# Mutating a minibinder against a Sel1 repeat family protein

The target is a Sel1 repeat family protein from Pseudomonadota.

Target sequence: MVDQLNEKKAFLTWEKSVVSLKTDARQGSARAQRLLAMRYLRGRGVPKDETIAFYWMQLAAQQNFALAHRSLGELYENGSGIALDMTLAGHWYRLAAEQGDPIAKKHLQRLAQPNT

Starting binder sequence: MRRLSRRILRIAIRILKDTGKLPESVEDDEDGRAQVRRILETDPEFQPFYDFVETLQAQEAAAGISPDD

This is the structural model for those sequences.
């Protein structure tokens, strides 16, 4: 009996995960916006769409969220969901590195090296 | 704003559904297109969405892609 209630609660939580992310993202949560963008990058609970993923990631990045800054830089560098732009990629990596993101710092070092 | 390509229209509709501005029943037909355009032209709280749509259109134009190409 308790096990069936726990299973039903888990099932309902799973079914609501995308709905909950959309609600929180609409209300401005940078974390939810990034998580929703990742759902669209992977096609998890929504059809895969890198352009829609870029939109939500951009909103998260505008809220001074370092993980979103680095991710947005990666989308620009790869041309994922938006046209490739290495200048903007470097700009967003720099913002993430200024907040202590070590991966973004490595990206900047890579982009600054001759012939890389 | 220029007429949205079918691709951009579908993206716009999905985003507007995600934000609750459009019901899930809206499709990428001419009625859906008119509803999207109305929101873009009249809802000032949606400026980041408007700017994003313009960016996508500019990139299609720079790549030589028209709404019918």
């Amino acid at each position: 009996m308790v096990d069936q209630l726990n299973e039903k609660k888990a099932f309902l939580t799973w079914e609501k995960s995308v709905v909950s992310l959309k609600t929180d993202a609409r209300q401005g949560s940078a974390r939810a916006q990034r998580l929703l963008a990742m759902r669209y990058l992977r096609g998890r609970g929504v059809p895969k769409d890198e352009t829609i993923a870029f939109y939500w990631m951009q909103l998260a990045a505008q809220q001074n969220f370092a993980l979103a800054h680095r991710s947005l830089g990666e989308l620009y560098e790869n041309g994922s969901g938006i046209a490739l732009d290495m200048t903007l990629a470097g700009h967003w990596y720099r913002l993430a590195a200024e907040q202590g993101d070590p991966i973004a710092k490595k990206h900047l070092q890579r982009l600054a090296q001759p012939n890389t | 704003m220029r007429r949205l390509s079918r691709r951009i229209l579908r993206i716009a509709i999905r985003i507007l559904k995600d934000t609750g501005k459009l019901p899930e029943s809206v499709e990428d037909d001419e009625d859906g297109r008119a509803q999207v355009r109305r929101i873009l032209e009249t809802d000032p709280e949606f400026q980041p969405f408007y700017d994003f749509v313009e960016t996508l259109q500019a990139q299609e134009a720079a790549a030589g892609i028209s709404p019918d190409d």

All structures and effects on binding described here are computed predictions, with no laboratory measurement behind them.

Round 1. R14Q replaces an arginine in the binder's first helix that rests against the target's Tyr40 and Ile52, close to its positively charged Lys22. Following R14Q, the binder is predicted to hold the target far more tightly than the starting design does, and this variant becomes the template for further mutations. Gln14 keeps only the Ile52 contact, while farther away the binder's Gln59 loses its packing against target Ile82 and its hydrogen bond to the backbone of Ala83. The gain despite these losses probably comes from removing a positive charge that Lys22 repels, without adding bulk.

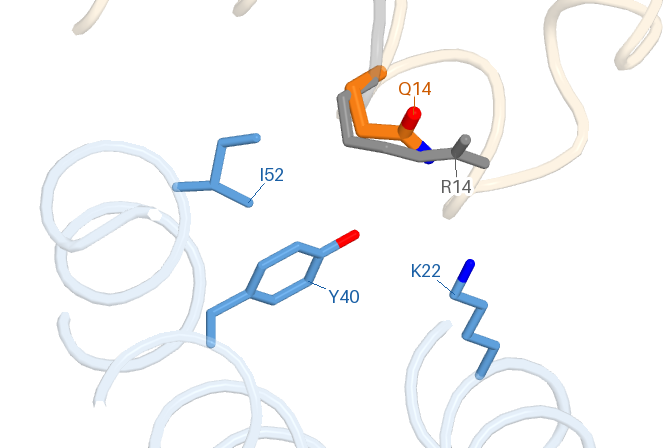
R14Q, with the old side chain in gray, the new one in orange, and target residues Lys22, Tyr40 and Ile52 in blue. Each close-up shows one of several predicted models, with close polar atoms joined by dashes; the description keeps to bonds found in a majority of the models.

Round 2. D18A trims an aspartate one turn along the same helix. Asp18 nestles against the target's Lys22, Tyr40 and Trp56, forming a salt bridge with the lysine, hydrogen bonds with both aromatic residues, and a backbone hydrogen bond with Arg26. The D18A variant is predicted to bind much less strongly, so the template keeps Asp18. The model no longer places the binder reliably on the target. Alanine's side chain has no charge and cannot accept hydrogen bonds, which suggests that the lost polar network anchors the interface.

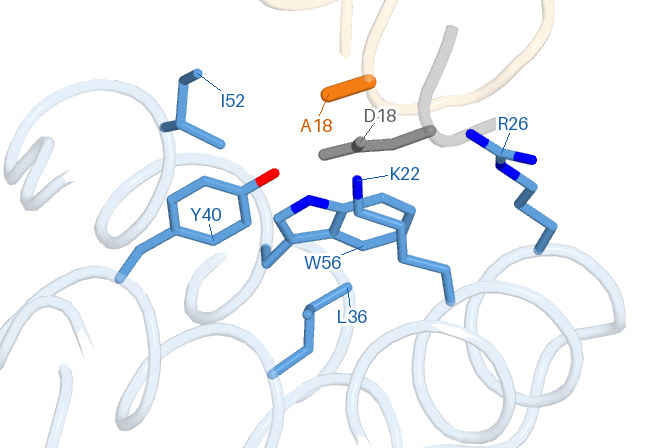
D18A among target residues Lys22, Arg26, Leu36, Tyr40, Ile52 and Trp56.

Round 3. Q59M changes a glutamine in the binder's third helix that only grazes Ile82 and Ala83 in a target loop. Against the target, the Q59M variant is predicted to perform on par with the template, and it is set aside. Met59 does settle against both loop residues, as suits a flexible, nonpolar side chain. The extra contact seems to count for little at this spot.

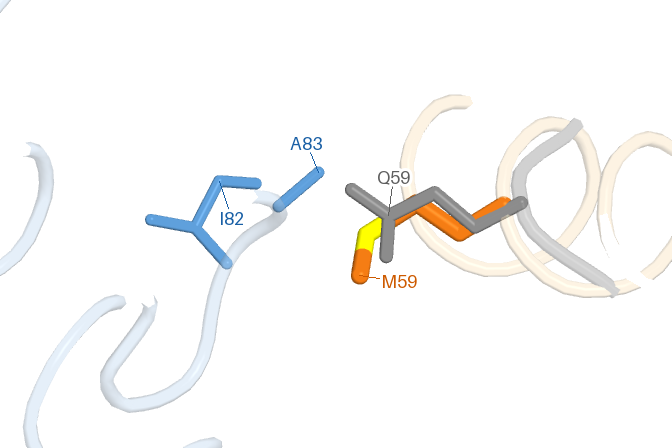
Q59M beside target residues Ile82 and Ala83.

Round 4. Q14Y puts an aromatic ring in place of the binder's Gln14, which leans on target Ile52. So here's the deal with the Q14Y variant: its predicted binding is far worse, and Gln14 stays. No dependable bound arrangement emerges, so there are no new contacts to inspect. Tyrosine is uncharged like glutamine, so avoiding a positive charge is apparently not enough. Its large, rigid ring may not fit where the slimmer glutamine does.

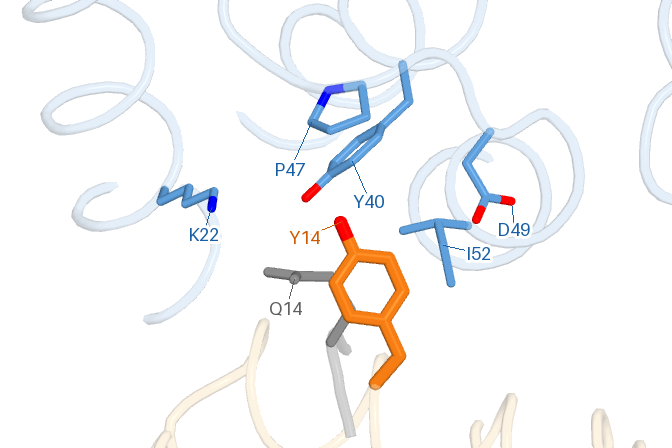
Q14Y with target residues Lys22, Tyr40, Pro47, Asp49 and Ile52.

Round 5. D18Y exchanges the binder aspartate that pairs with target Lys22 and hydrogen bonds to Tyr40 and Trp56. Following D18Y, the binder is expected to grip the target far less tightly, and the template is unchanged. Its position on the target becomes uncertain. Tyrosine can form hydrogen bonds, but its hydroxyl lies much farther from the backbone and is normally uncharged, so it probably cannot stand in for a compact carboxylate.

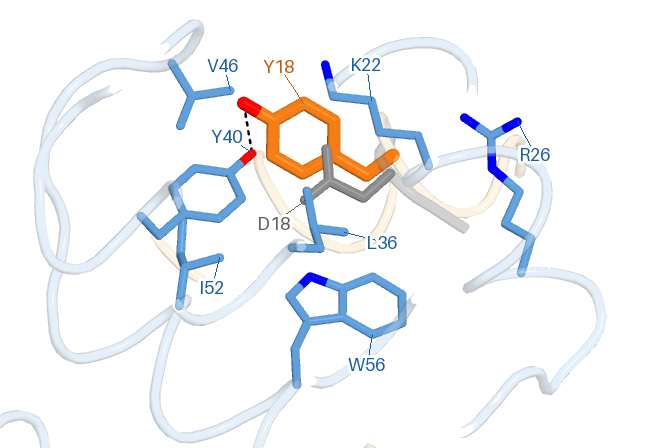
D18Y surrounded by target residues including Lys22, Arg26, Tyr40 and Trp56.

Round 6. L56A shortens a leucine in the binder's third helix that presses against target Thr51. The L56A variant is computed to bind far less strongly, so Leu56 is retained. Ala56 makes no lasting contact with the target. Leucine likely helps the binder's Ile11 and Phe52 enclose Thr51 in nonpolar side chains, and alanine is too short to do so. It may support the binder's own fold as well.

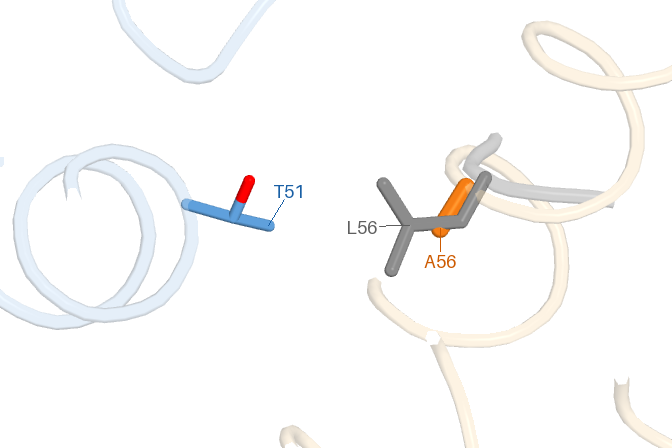
L56A next to target residue Thr51.

Round 7. T19E introduces a negative charge at the end of the binder's first helix, where Thr19 lies against target Trp56. In the prediction, the T19E variant performs about as well as the template, which keeps its threonine. Glu19 preserves the Trp56 contact and adds a hydrogen bond to target Tyr55. That bond may only just repay the cost of pulling a flexible, charged side chain away from water.

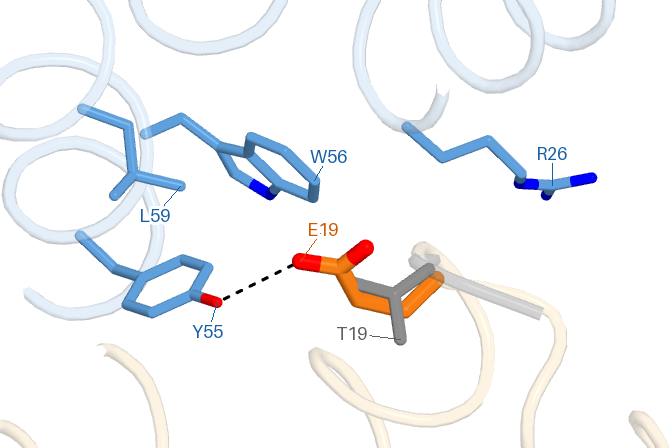
T19E near target residues Arg26, Tyr55, Trp56 and Leu59.

Round 8. I15W enlarges an isoleucine in the binder's first helix that fits against the target's Ile52 and Tyr55. The story with the I15W variant is that its modelled binding is much worse, and it is dropped. The prediction cannot settle on how the two proteins meet. Tryptophan is hydrophobic too, so the likely trouble is size and shape: its double ring may prop apart surfaces that isoleucine lets close.

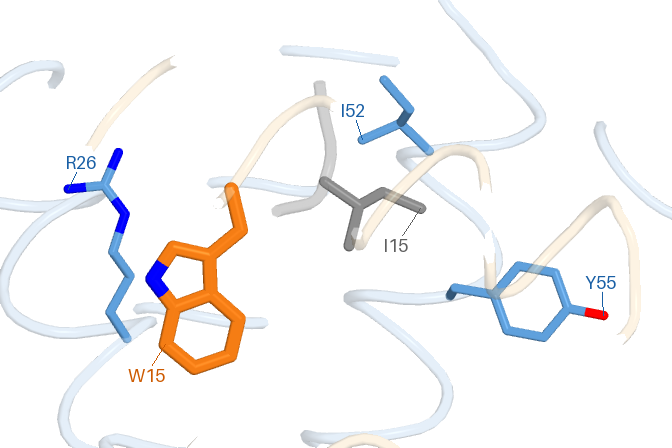
I15W with target residues Arg26, Ile52 and Tyr55.

Round 9. G20Y adds a side chain in the loop after the binder's first helix, where Gly20 just brushes target Arg26. Following G20Y, the binder is predicted to attach far less tightly, so the mutation is not kept. Tyr20 skims the target's Val19, Lys22, Thr23 and Arg26 without sitting firmly on any of them. The backbone hydrogen bond with Arg26 shifts from binder Asp18 to Thr19, which now also rests against that arginine. The bulky ring may be disturbing the region around Asp18 while offering little in return.

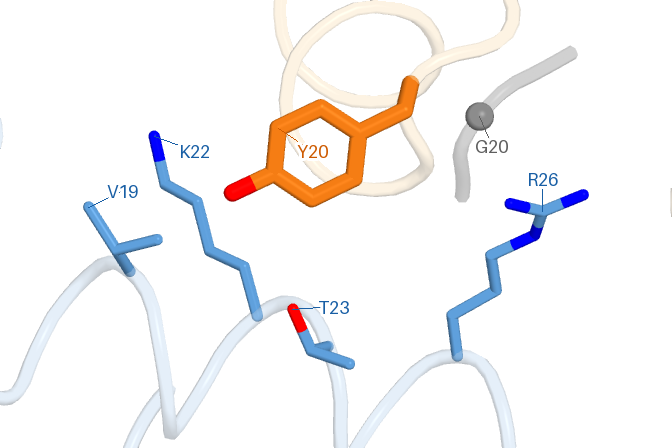
G20Y alongside target residues Val19, Lys22, Thr23 and Arg26.

Round 10. G20D gives an acidic side chain to the same binder glycine, with its faint contact to target Arg26. The G20D variant is expected to bind about as strongly as the template, and Gly20 remains. Asp20 lies against Arg26, though no salt bridge appears despite the opposite charges. The loop evidently does not require glycine, which points to tyrosine's bulk as the likelier problem in the previous round.

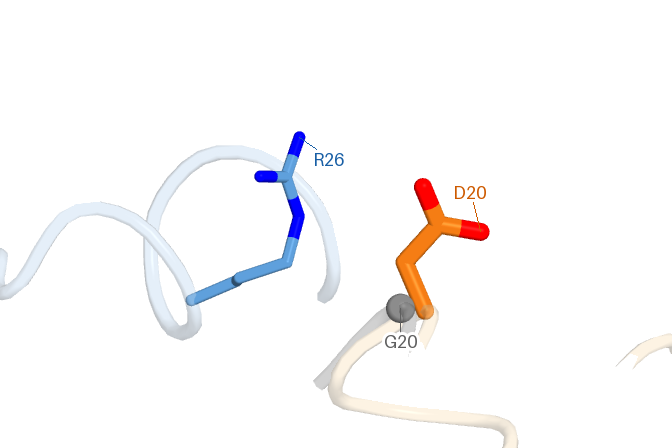
G20D beside target residue Arg26.

Round 11. D18H places histidine at the binder position where aspartate links the target's Lys22, Arg26, Tyr40 and Trp56. Against the target, the D18H variant is computed to perform far worse than the template, so Asp18 stays. No trustworthy docking arrangement is found. Histidine is polar but mostly neutral, and it fares like alanine and tyrosine. All three lack the negative charge, which suggests that this site depends on a carboxylate facing Lys22.

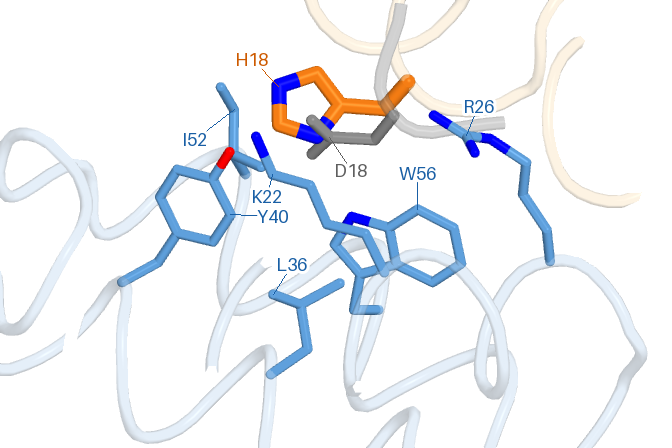
D18H among target residues Lys22, Arg26, Leu36, Tyr40, Ile52 and Trp56.

Round 12. F46M replaces a phenylalanine in the loop before the binder's third helix, a residue with no consistent target contact. Here's the deal with the F46M variant: it is predicted to bind better, and the template now carries R14Q+F46M. Met46 makes only glancing contact with target Tyr55, too little to explain the gain. Its flexible chain might help the nearby binder residues Pro48 and Phe49 sit more comfortably, but that is a guess.

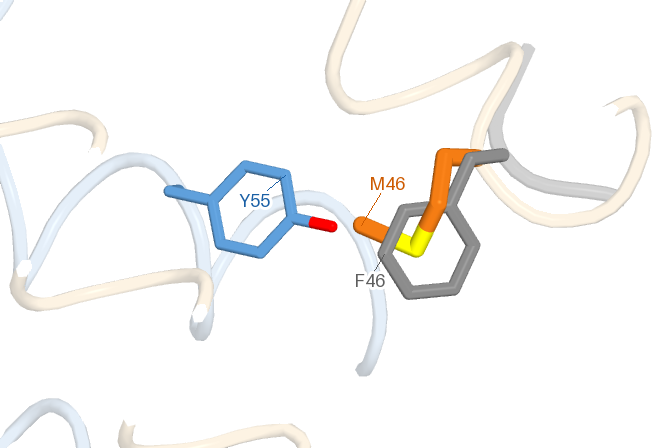
F46M near target residue Tyr55.

Round 13. K17Y swaps a lysine in the binder's first helix that lightly touches target Arg26. Following K17Y, the binder is expected to bind much less tightly, and the template keeps Lys17. Tyr17 only grazes target Lys22, but its neighbors rearrange. Binder Gln14 gains a hydrogen bond to target Tyr40, and binder Ile15 reaches target Trp56. Meanwhile, the binder's Asp18 loses its packing against Tyr40 and its backbone hydrogen bond with Arg26. The new contacts apparently cannot make up for a poorly seated Asp18.

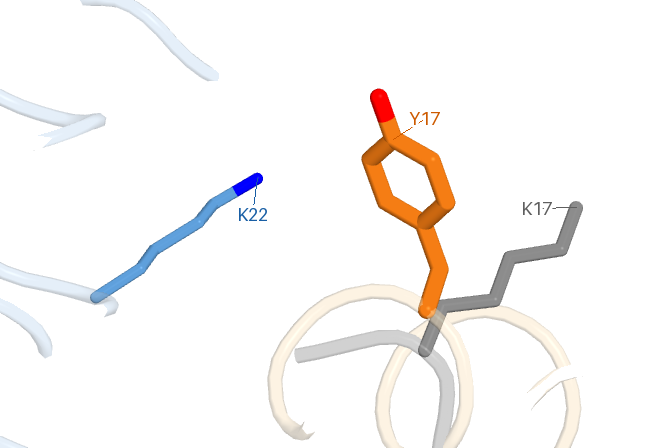
K17Y next to target residue Lys22.

Round 14. T19A shrinks the binder threonine that rests on target Trp56. The T19A variant is predicted to bind more strongly, making R14Q+F46M+T19A the template. Ala19 has only slight contact with the target's Arg26 and Trp56, so the contacts do not account for the improvement. Alanine favors a helix more than threonine does, and it takes up less room beside Asp18. Glutamate also suits helices yet brought no gain on an earlier template, so small size may be part of the advantage.

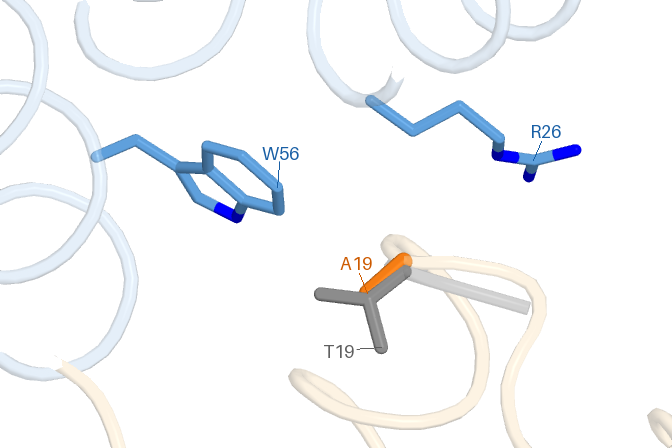
T19A with target residues Arg26 and Trp56.

Round 15. A62S adds a hydroxyl to an alanine late in the binder's third helix that has no stable contact with the target. The A62S variant's modelled performance is level with the template's, and Ala62 is kept. Ser62 does not engage the target either, so this small change in polarity probably goes unfelt at the interface.

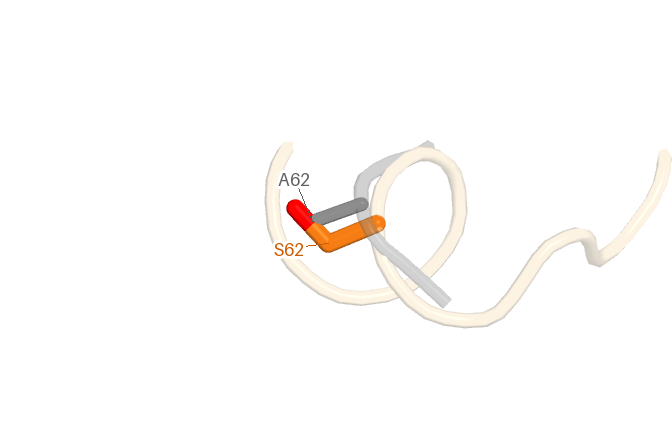
A62S, with no target residue close enough to be drawn.

Round 16. Q35E turns an amide into an acid in the binder's second helix, where Gln35 makes no sustained target contact. The upshot for the Q35E variant is that predicted binding stays about the same, and the template stands. Glu35 also stays clear of the target, and its charge is presumably too distant to matter.

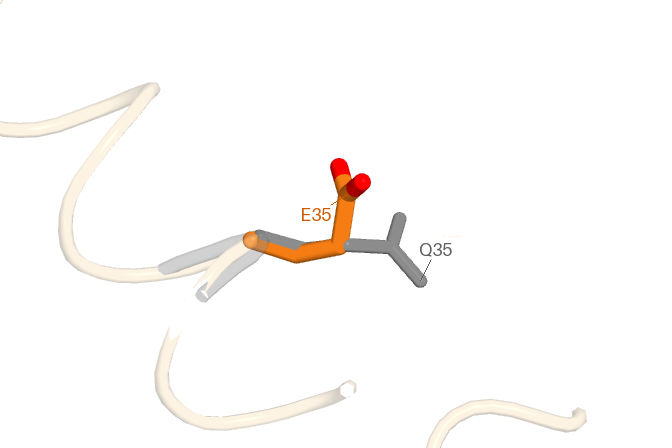
Q35E, with no target residue near enough to appear.

The best design overall is R14Q+F46M+T19A, which is predicted to bind far better than the starting design and has a confidently modelled interface.

Final binder sequence: MRRLSRRILRIAIQILKDAGKLPESVEDDEDGRAQVRRILETDPEMQPFYDFVETLQAQEAAAGISPDD

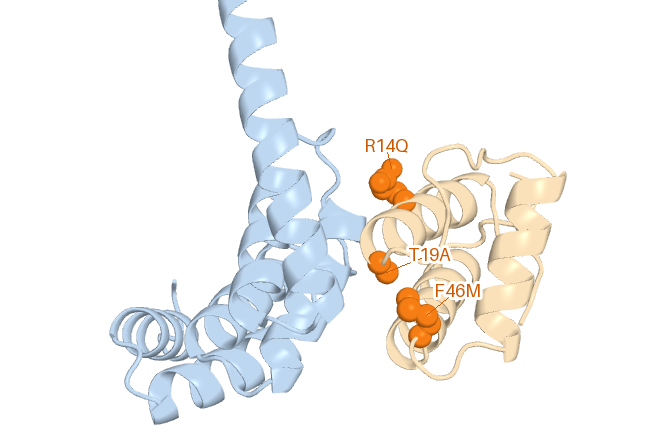
The whole final complex, with the target in pale blue, the binder in pale orange, and side chains that differ from the start as orange spheres.

So what does this target want from a binder? The predictions favor, above all, an aspartate at binder position 18, where it can pair with the target's Lys22 and hydrogen bond to Tyr40, Trp56 and, through a backbone bond, Arg26. Around that anchor, they prefer neutral glutamine to arginine at position 14 and small alanine to threonine at position 19. Either glycine or aspartate serves at position 20.

They also favor a closely fitted nonpolar face across the binder's first and third helices. Binder Ile11, Phe52 and Leu56 gather around target Thr51, which also hydrogen bonds to binder Arg7. Binder Ile15, Phe49 and Phe52 meet target Tyr55, while the target's Ile52, Phe54 and Leu59 are covered by binder Ile15, Phe52 and Pro48, respectively. Of these binder residues, only Ile15 and Leu56 are varied here, and both results point to a medium-sized hydrophobic side chain. In the nearby loop, methionine is preferred to phenylalanine at position 46.

The predictions argue against removing the carboxylate at binder position 18, placing a positive charge at 14, cutting Leu56 down to alanine, or putting a large aromatic ring at 14, 15, 17, 18 or 20. Extra contact alone is a poor guide: Met59, Glu19 and Asp20 each add some, yet leave predicted binding about where it was.